# Designing a minibinder for a GIY-YIG nuclease family protein

The target is a GIY-YIG nuclease family protein from Salinibacter. Its binding site spans strands, helices and loops, offering aromatic and aliphatic side chains alongside a stretch rich in positive charge.

Target sequence: MGTADMRERQYYTYIMASRSGVLYVGMTNNLPRRVREHRRKEADSFTASYNVTRLVWYRAFPRPQDAIAAEKKIKGWLRKKKVALIEEKNPSWKDLGSAVMEEAR

Starting minibinder, 80 residues: QEEDEETPFQKLLKRAARRFPRLVHRLRRRGIISDRQASRLNSAFFELLLAIDPDVNVFEDDSPEGRRRARARRRAAAAQ

In silico complex, binder last:
């Protein structure tokens, strides 16, 4: 009954990774589009240079301020804490990007 | 706790991680290396940095300019 509204107004904090281990933390209101931008190396020069194209973690929020606060907190962590967060739900470091883009079609 | 502060050495490694791709890009533009070689150099360099210090946080830009850009991106995303 009311599920469509939450999908259209969700905000995301996410972590992208390269195969070499670079981690990138971001926030977006359109996760499938943002993943596509990273895969096409159109997000920014740093992530493009390091092939940071794999979505390894994300979390949805109904309010943008919550996603922003989560982004700022996670960005401030050293690598090992980001790794612990990822491995809690994604211990095999699977690329979640294809599933996220598939669900958005 | 112990992950709140970067050491001066970690800050040096972060600067190196951000600057190395600029050199690689110039070599690629000049035709000295291929796109594949450029990608491999960047990956190998970052793996070296992790071998030196596995706790380095390379994507955080703590400069005043970087903080301004991060704030602008957050504002733009929230406005949509």
């Amino acid at each position: 009954m009311g599920t469509a509204d939450m999908r259209e107004r969700q905000y995301y904090t996410y972590i992208m990774a390269s195969r070499s281990g670079v981690l990138y933390v971001g926030m977006t209101n359109n996760l499938p589009r943002r993943v596509r931008e990273h895969r096409r190396k159109e997000a920014d020069s740093f992530t493009a240079s390091y092939n940071v194209t794999r979505l390894v973690w994300y979390r949805a929020f109904p309010r943008p301020q919550d996603a922003i606060a989560a982004e700022k907190k996670i960005k401030g962590w050293l690598r090992k804490k980001k790794v612990a967060l990822i491995e809690e739900k994604n211990p095999s470091w699977k690329d979640l990007g294809s599933a996220v883009m598939e669900e958005a079609r | 706790q112990e992950e709140d502060e970067e050491t001066p050495f970690q800050k040096l490694l972060k600067r190196a991680a951000r600057r190395f791709p600029r050199l690689v890009h110039r070599l690629r533009r000049r035709g000295i290396i291929s796109d594949r070689q450029a990608s491999r150099l960047n990956s190998a360099f970052f793996e070296l940095l992790l071998a030196i210090d596995p706790d380095v946080n390379v994507f955080e830009d703590d400069s005043p300019e970087g903080r301004r850009r991060a704030r602008a991106r957050r504002r733009a995303a929230a406005a949509q």

Each design edits the template, meaning the best binder so far, and is compared with it. None of these binders has been made or tested, so all structures and binding effects are predictions.

## Design 1

What does Phe46→Asn do in the binder's second helix?

Prediction: It is expected to reduce affinity. The phenylalanine rests against target Gly21, Val22 and Tyr50, whereas the asparagine variant cannot be placed reliably. A small polar amide probably covers this largely nonpolar patch less well than a ring.

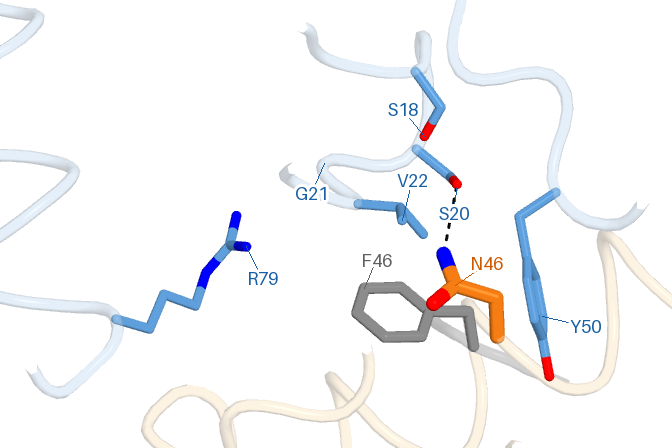
Phe46→Asn near target Gly21, Val22 and Tyr50, with the old side chain gray, the new one orange and target residues blue. Here and below, any dashes link polar atoms that lie close in one sampled model; the discussion ignores those that don't recur across predictions.

## Design 2

How does Glu47→Ala, one position along, fare?

Prediction: It is expected to enhance affinity, and becomes the template. Glutamate lies against target Ser20, while alanine makes no lasting contact. The contacts do not explain the gain, though removing a charge with no salt-bridge partner may lower the cost of shedding water.

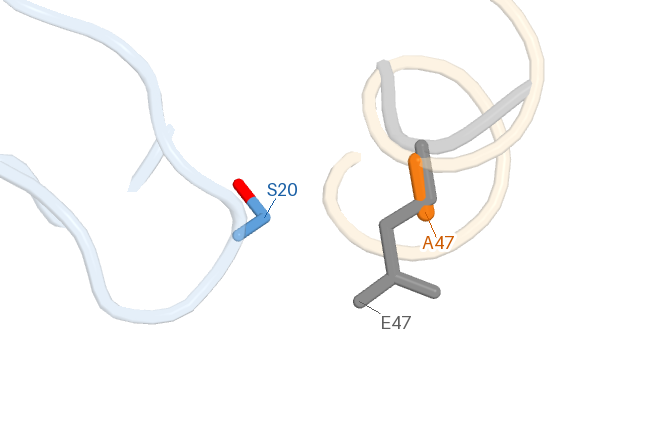
Glu47→Ala beside target Ser20.

## Design 3

What follows from the loop edits Glu6→Arg/Glu60→Trp?

Prediction: The pair brings a predicted loss of affinity. Binder Glu6 only grazes target Leu78, but binder Glu60 hydrogen-bonds to target Tyr24 and forms a salt bridge with target Lys75. Tryptophan cannot keep that bridge, although the variant's placement is uncertain and either edit could be responsible.

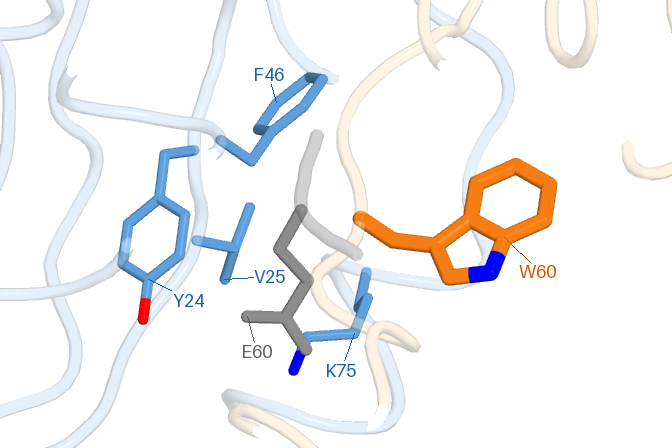
Glu60→Trp laid onto the earlier design's pose, near target Tyr24 and Lys75.

## Design 4

What about Ser43→Gln/Asp55→Gln, in the second helix and the following loop?

Prediction: A large loss is predicted. In the template, Ser43 brushes target Ser20 and Asp55 leans on target Lys80. No dependable complex emerges for the variant. Extra bulk at 43 or loss of negative charge near the lysine might be to blame.

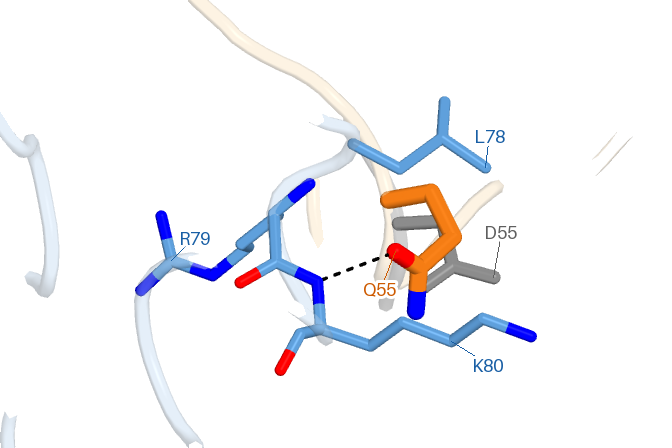
Asp55→Gln with target Leu78, Arg79 and Lys80.

## Design 5

How does the binder respond to Ala17→His/Glu60→Val?

Prediction: These edits are expected to reduce affinity sharply. The backbone of Ala17, in the binder's first helix, hydrogen-bonds to target Tyr50, and histidine may crowd that approach. Valine lacks the carboxylate that links binder Glu60 to target Tyr24 and Lys75. Both explanations are tentative without a trustworthy new pose.

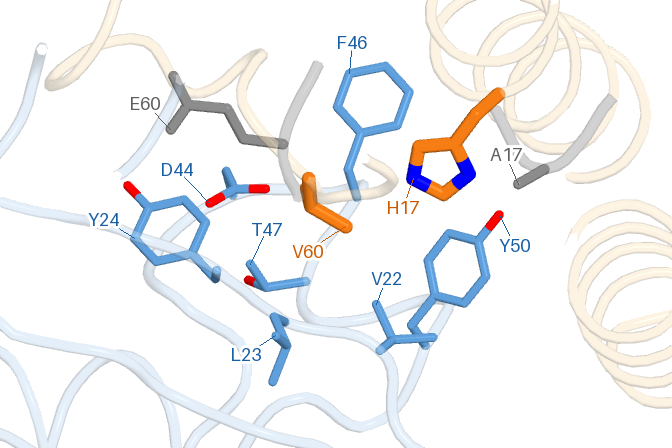
Ala17→His/Glu60→Val with target residues including Tyr24, Phe46 and Tyr50.

## Design 6

What happens when Phe46→Trp/Asp55→Glu enlarges two side chains while keeping their character?

Prediction: The result is a predicted loss. Tryptophan meets target Ser20, Gly21, Val22 and Tyr50, just as phenylalanine does in this template. Glutamate retains the contact with target Lys80 and adds hydrogen bonds to the backbone of target Arg79 and Lys80. The contacts leave the loss unexplained: extra bonds need not improve a design.

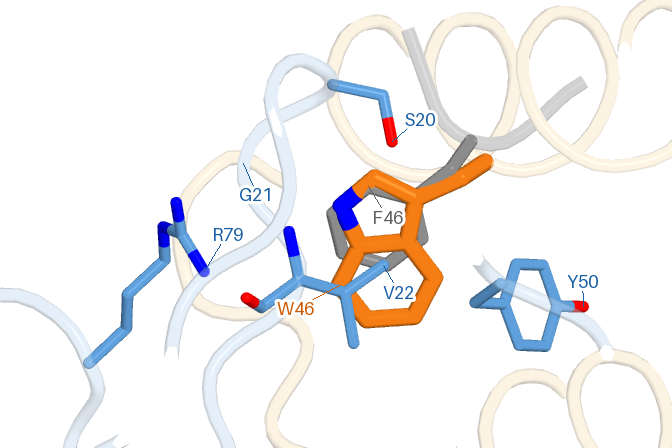
Phe46→Trp among target Ser20, Gly21, Val22 and Tyr50.

## Design 7

Where does Asn42→Leu/Phe59→Tyr lead?

Prediction: It leads to a large predicted loss. Asn42, in the binder's second helix, hydrogen-bonds to the backbone of target Ser49 and touches target Tyr50. Leucine's side chain cannot make that bond. In the binder's loop, Phe59 sits against target Lys75, and tyrosine adds a hydroxyl to accommodate. The new arrangement is unresolved, as is each edit's share of the loss.

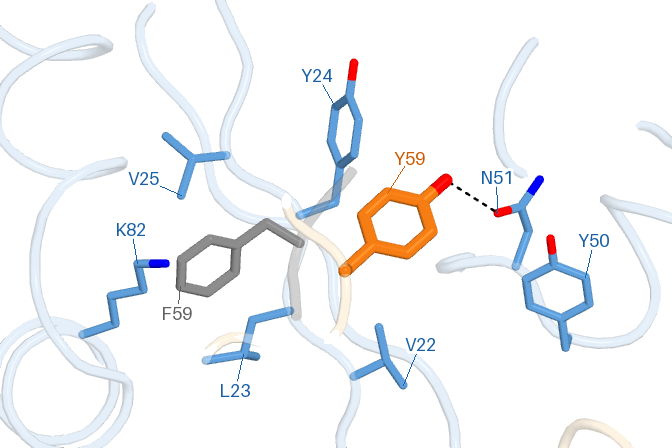
Phe59→Tyr with target Leu23, Tyr24, Val25 and Lys82.

## Design 8

What is the effect of Leu50→Lys/Arg73→Pro, in the second and third helices?

Prediction: Affinity is expected to fall steeply. Binder Leu50 contacts target Arg79, so lysine would bring like charges together. Proline removes the positive charge of binder Arg73 near target Arg34, but tends to disrupt helices. Either the repulsion or the disruption could explain why no convincing pose appears.

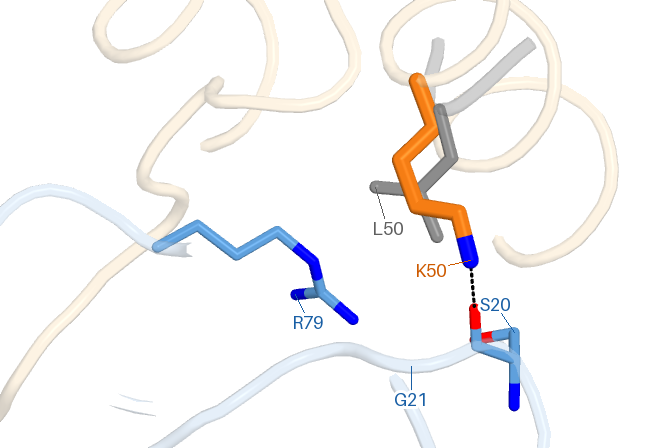
Leu50→Lys near target Ser20, Gly21 and Arg79.

## Design 9

How does Ala77→Leu/Gln80→Ser, near the binder's C-terminus, compare?

Prediction: It gives a predicted gain, and both edits join the template. Ala77, in the binder's third helix, touches target Met27 and Thr28, with a backbone hydrogen bond to target Asn29. Leucine lies against all of these and also reaches target Tyr11, Pro64 and Ile68, though the hydrogen bond is no longer seen. Binder residue 80 only skims target Arg9, Tyr11 and Asn29 before and after.

Elsewhere, binder Arg74 gains contact with target Met27, while binder Glu60 stops resting on target Tyr24. Broader nonpolar coverage by leucine is a plausible cause, although the edits come together.

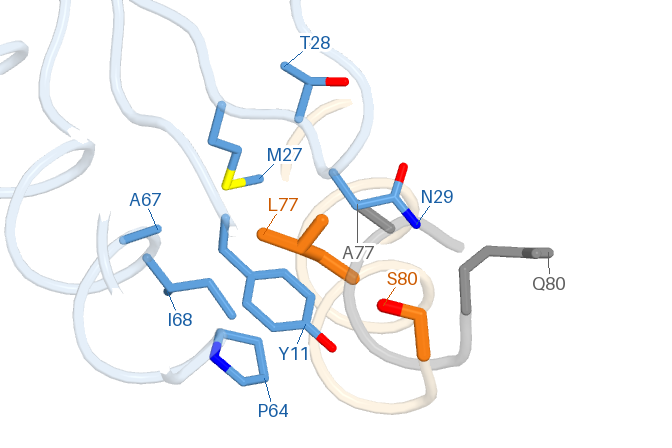
Ala77→Leu/Gln80→Ser with target Tyr11, Met27, Asn29, Pro64 and Ile68.

## Design 10

What does a positive charge do in Phe46→Arg?

Prediction: It is expected to reduce affinity greatly. The binder gives up the ring covering target Ser20, Gly21, Val22 and Tyr50, and its docking becomes uncertain. As with asparagine, a polar side chain seems poorly matched to this patch.

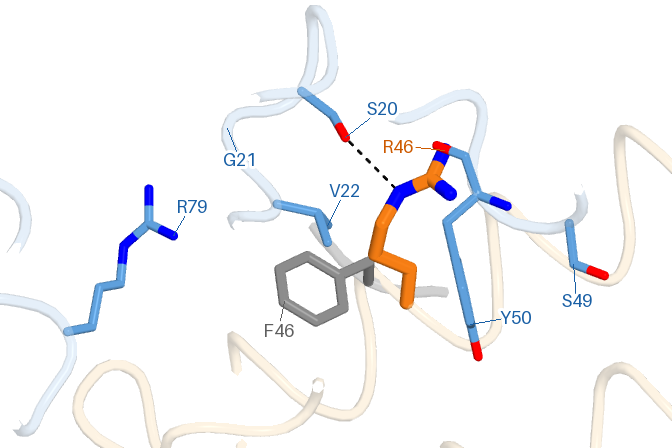
Phe46→Arg near target Gly21, Val22, Tyr50 and Arg79.

## Design 11

What comes of Leu50→Arg/Asp55→Val?

Prediction: A large predicted loss follows. Binder Leu50 rests on target Arg79, and binder Asp55 lightly touches target Leu78, Arg79 and Lys80. The variant has no reliable placement. Adding a positive charge and removing a negative one beside this basic stretch probably works against binding.

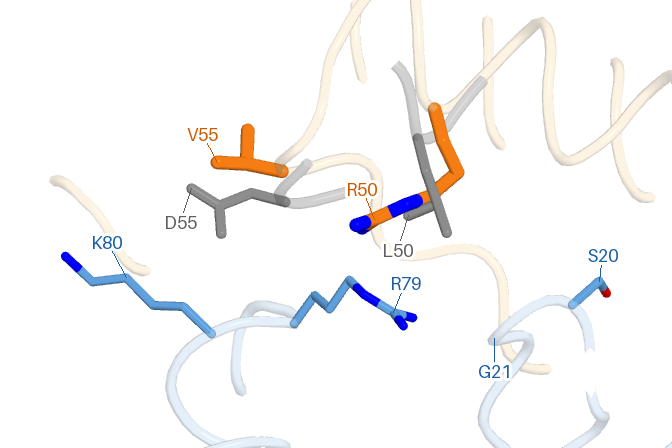
Leu50→Arg/Asp55→Val with target Arg79 and Lys80.

## Design 12

Which way does Ala17→Ser/Asn57→Leu move affinity?

Prediction: The pair is expected to reduce it considerably. In the binder's loop, Asn57 hydrogen-bonds to target Lys82 and the backbone of target Trp77, which a leucine side chain cannot do. Serine could in principle preserve alanine's backbone bond to target Tyr50, but the modelled complex is too uncertain to tell.

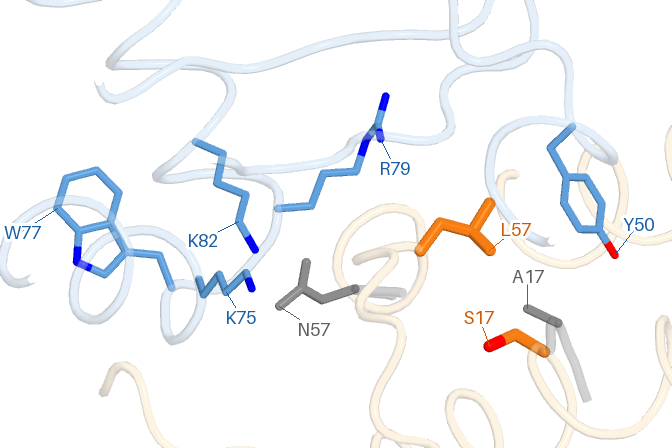
Ala17→Ser/Asn57→Leu with target Tyr50, Trp77 and Lys82.

## Design 13

What happens with His25→Arg/Phe59→Asp, in the first helix and the loop after the second?

Prediction: The edits are expected to enhance affinity, and both are carried forward. Binder His25 has no persistent contact, and arginine merely brushes target Ser45 and Ser49. In the template, Phe59 lies against target Leu23, Tyr24, Val25, Lys75 and Lys82. Aspartate lets go of target Leu23, but hydrogen-bonds to the backbone of target Val25 and forms salt bridges with both lysines.

A like-charge encounter between binder Arg74 and target Lys75 also disappears. Charge pairing at 59 looks a likely contributor, though this design does not isolate it.

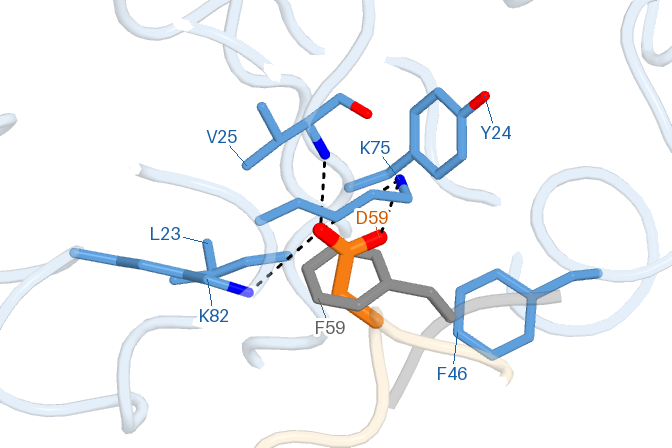
Phe59→Asp among target Tyr24, Val25, Lys75 and Lys82.

## Design 14

How does Ser63→Ile/Leu77→Ala turn out?

Prediction: The predicted loss is large. Ser63, in a binder loop, makes no steady contact, whereas binder Leu77 spans target Tyr11, Met27, Thr28, Asn29, Pro64 and Ile68. The variant cannot be docked with confidence. This fits a role for leucine's reach, although isoleucine might also disturb the loop.

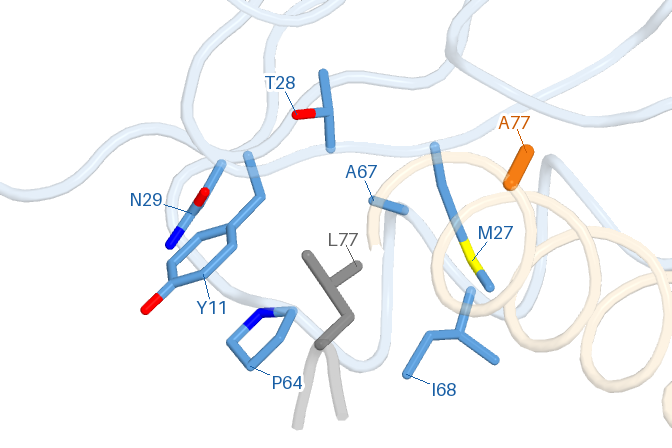
Leu77→Ala laid onto the earlier design's pose, near target Tyr11, Met27, Pro64 and Ile68.

## Design 15

What results from Phe46→Val/Pro54→Trp?

Prediction: Affinity is expected to drop heavily. Valine is nonpolar but may be too short to replace the ring against target Gly21, Val22 and Tyr50. Binder Pro54 only grazes target Arg79, yet replacing it could reshape the loop. No clear pose is available to distinguish these possibilities.

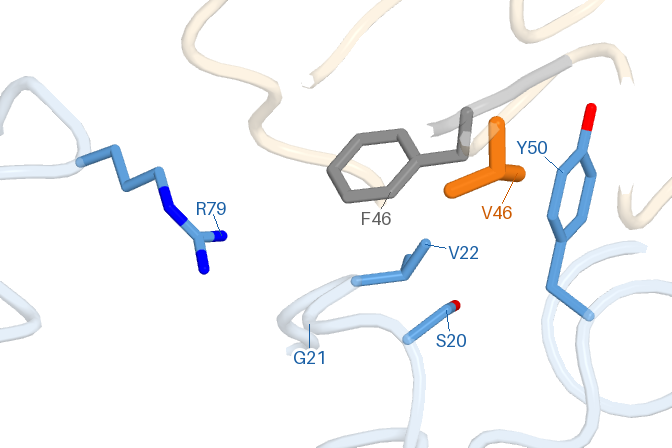
Phe46→Val near target Gly21, Val22 and Tyr50.

## Design 16

What do the neighbouring edits Asp59→Ser/Glu60→Asp do?

Prediction: They bring a predicted loss. Serine just skims target Lys75, giving up aspartate's salt bridges to target Lys75 and Lys82 and its bond to the target Val25 backbone. Binder residue 60 stays peripheral, brushing target Tyr24 and Lys75 instead of Lys75 and Gly76. Binder Arg74 also approaches target Lys75 again. An acid at 60 apparently cannot substitute for one at 59.

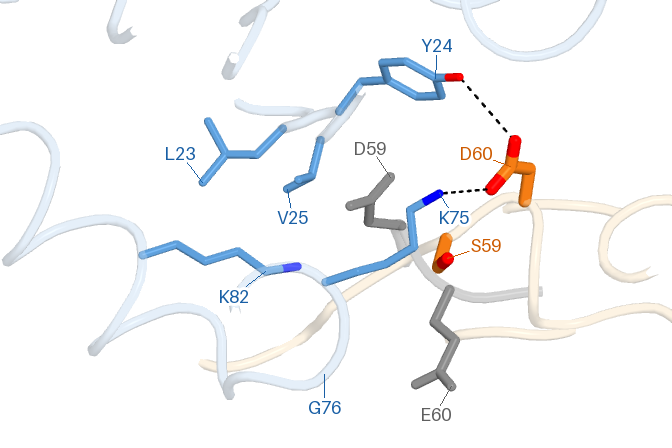
Asp59→Ser/Glu60→Asp with target Tyr24, Val25, Lys75 and Lys82.

## What the target wants

The best overall is design 13, which carries His25→Arg/Glu47→Ala/Phe59→Asp/Ala77→Leu/Gln80→Ser. It shows a large predicted gain over the start, and its interface is modelled with confidence.

Final sequence: QEEDEETPFQKLLKRAARRFPRLVRRLRRRGIISDRQASRLNSAFFALLLAIDPDVNVDEDDSPEGRRRARARRRALAAS

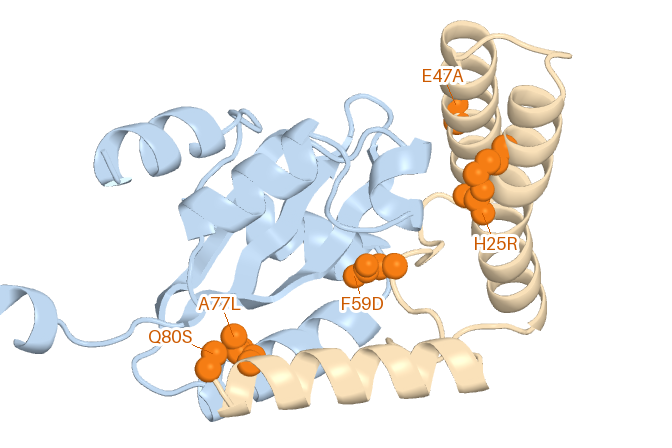
The final complex, with the target pale blue, the binder pale orange and side chains that differ from the start as orange spheres.

The predictions favor nonpolar anchors on the binder's helices: phenylalanine at 46 against target Gly21, Val22 and Tyr50, and leucine at 77 against target Tyr11, Met27, Pro64 and Ile68. Between them, they favor a polar loop, with Asp55 beside target Lys80, Asn57 bonding to the target's backbone and Lys82, and Asp59 pairing with target Lys75 and Lys82. They also favor alanine over glutamate at 47, and retaining binder Ala17 and Asn42 beside target Tyr50 and binder Leu50 against target Arg79.

The predictions disfavor polar replacements at 46, positive charge at 50, loss of the hydrogen-bonding amides at 42 and 57, and proline in the third helix. Only positions 46 and 47 are edited alone, so the other preferences are inferred from paired edits and their modelled contacts.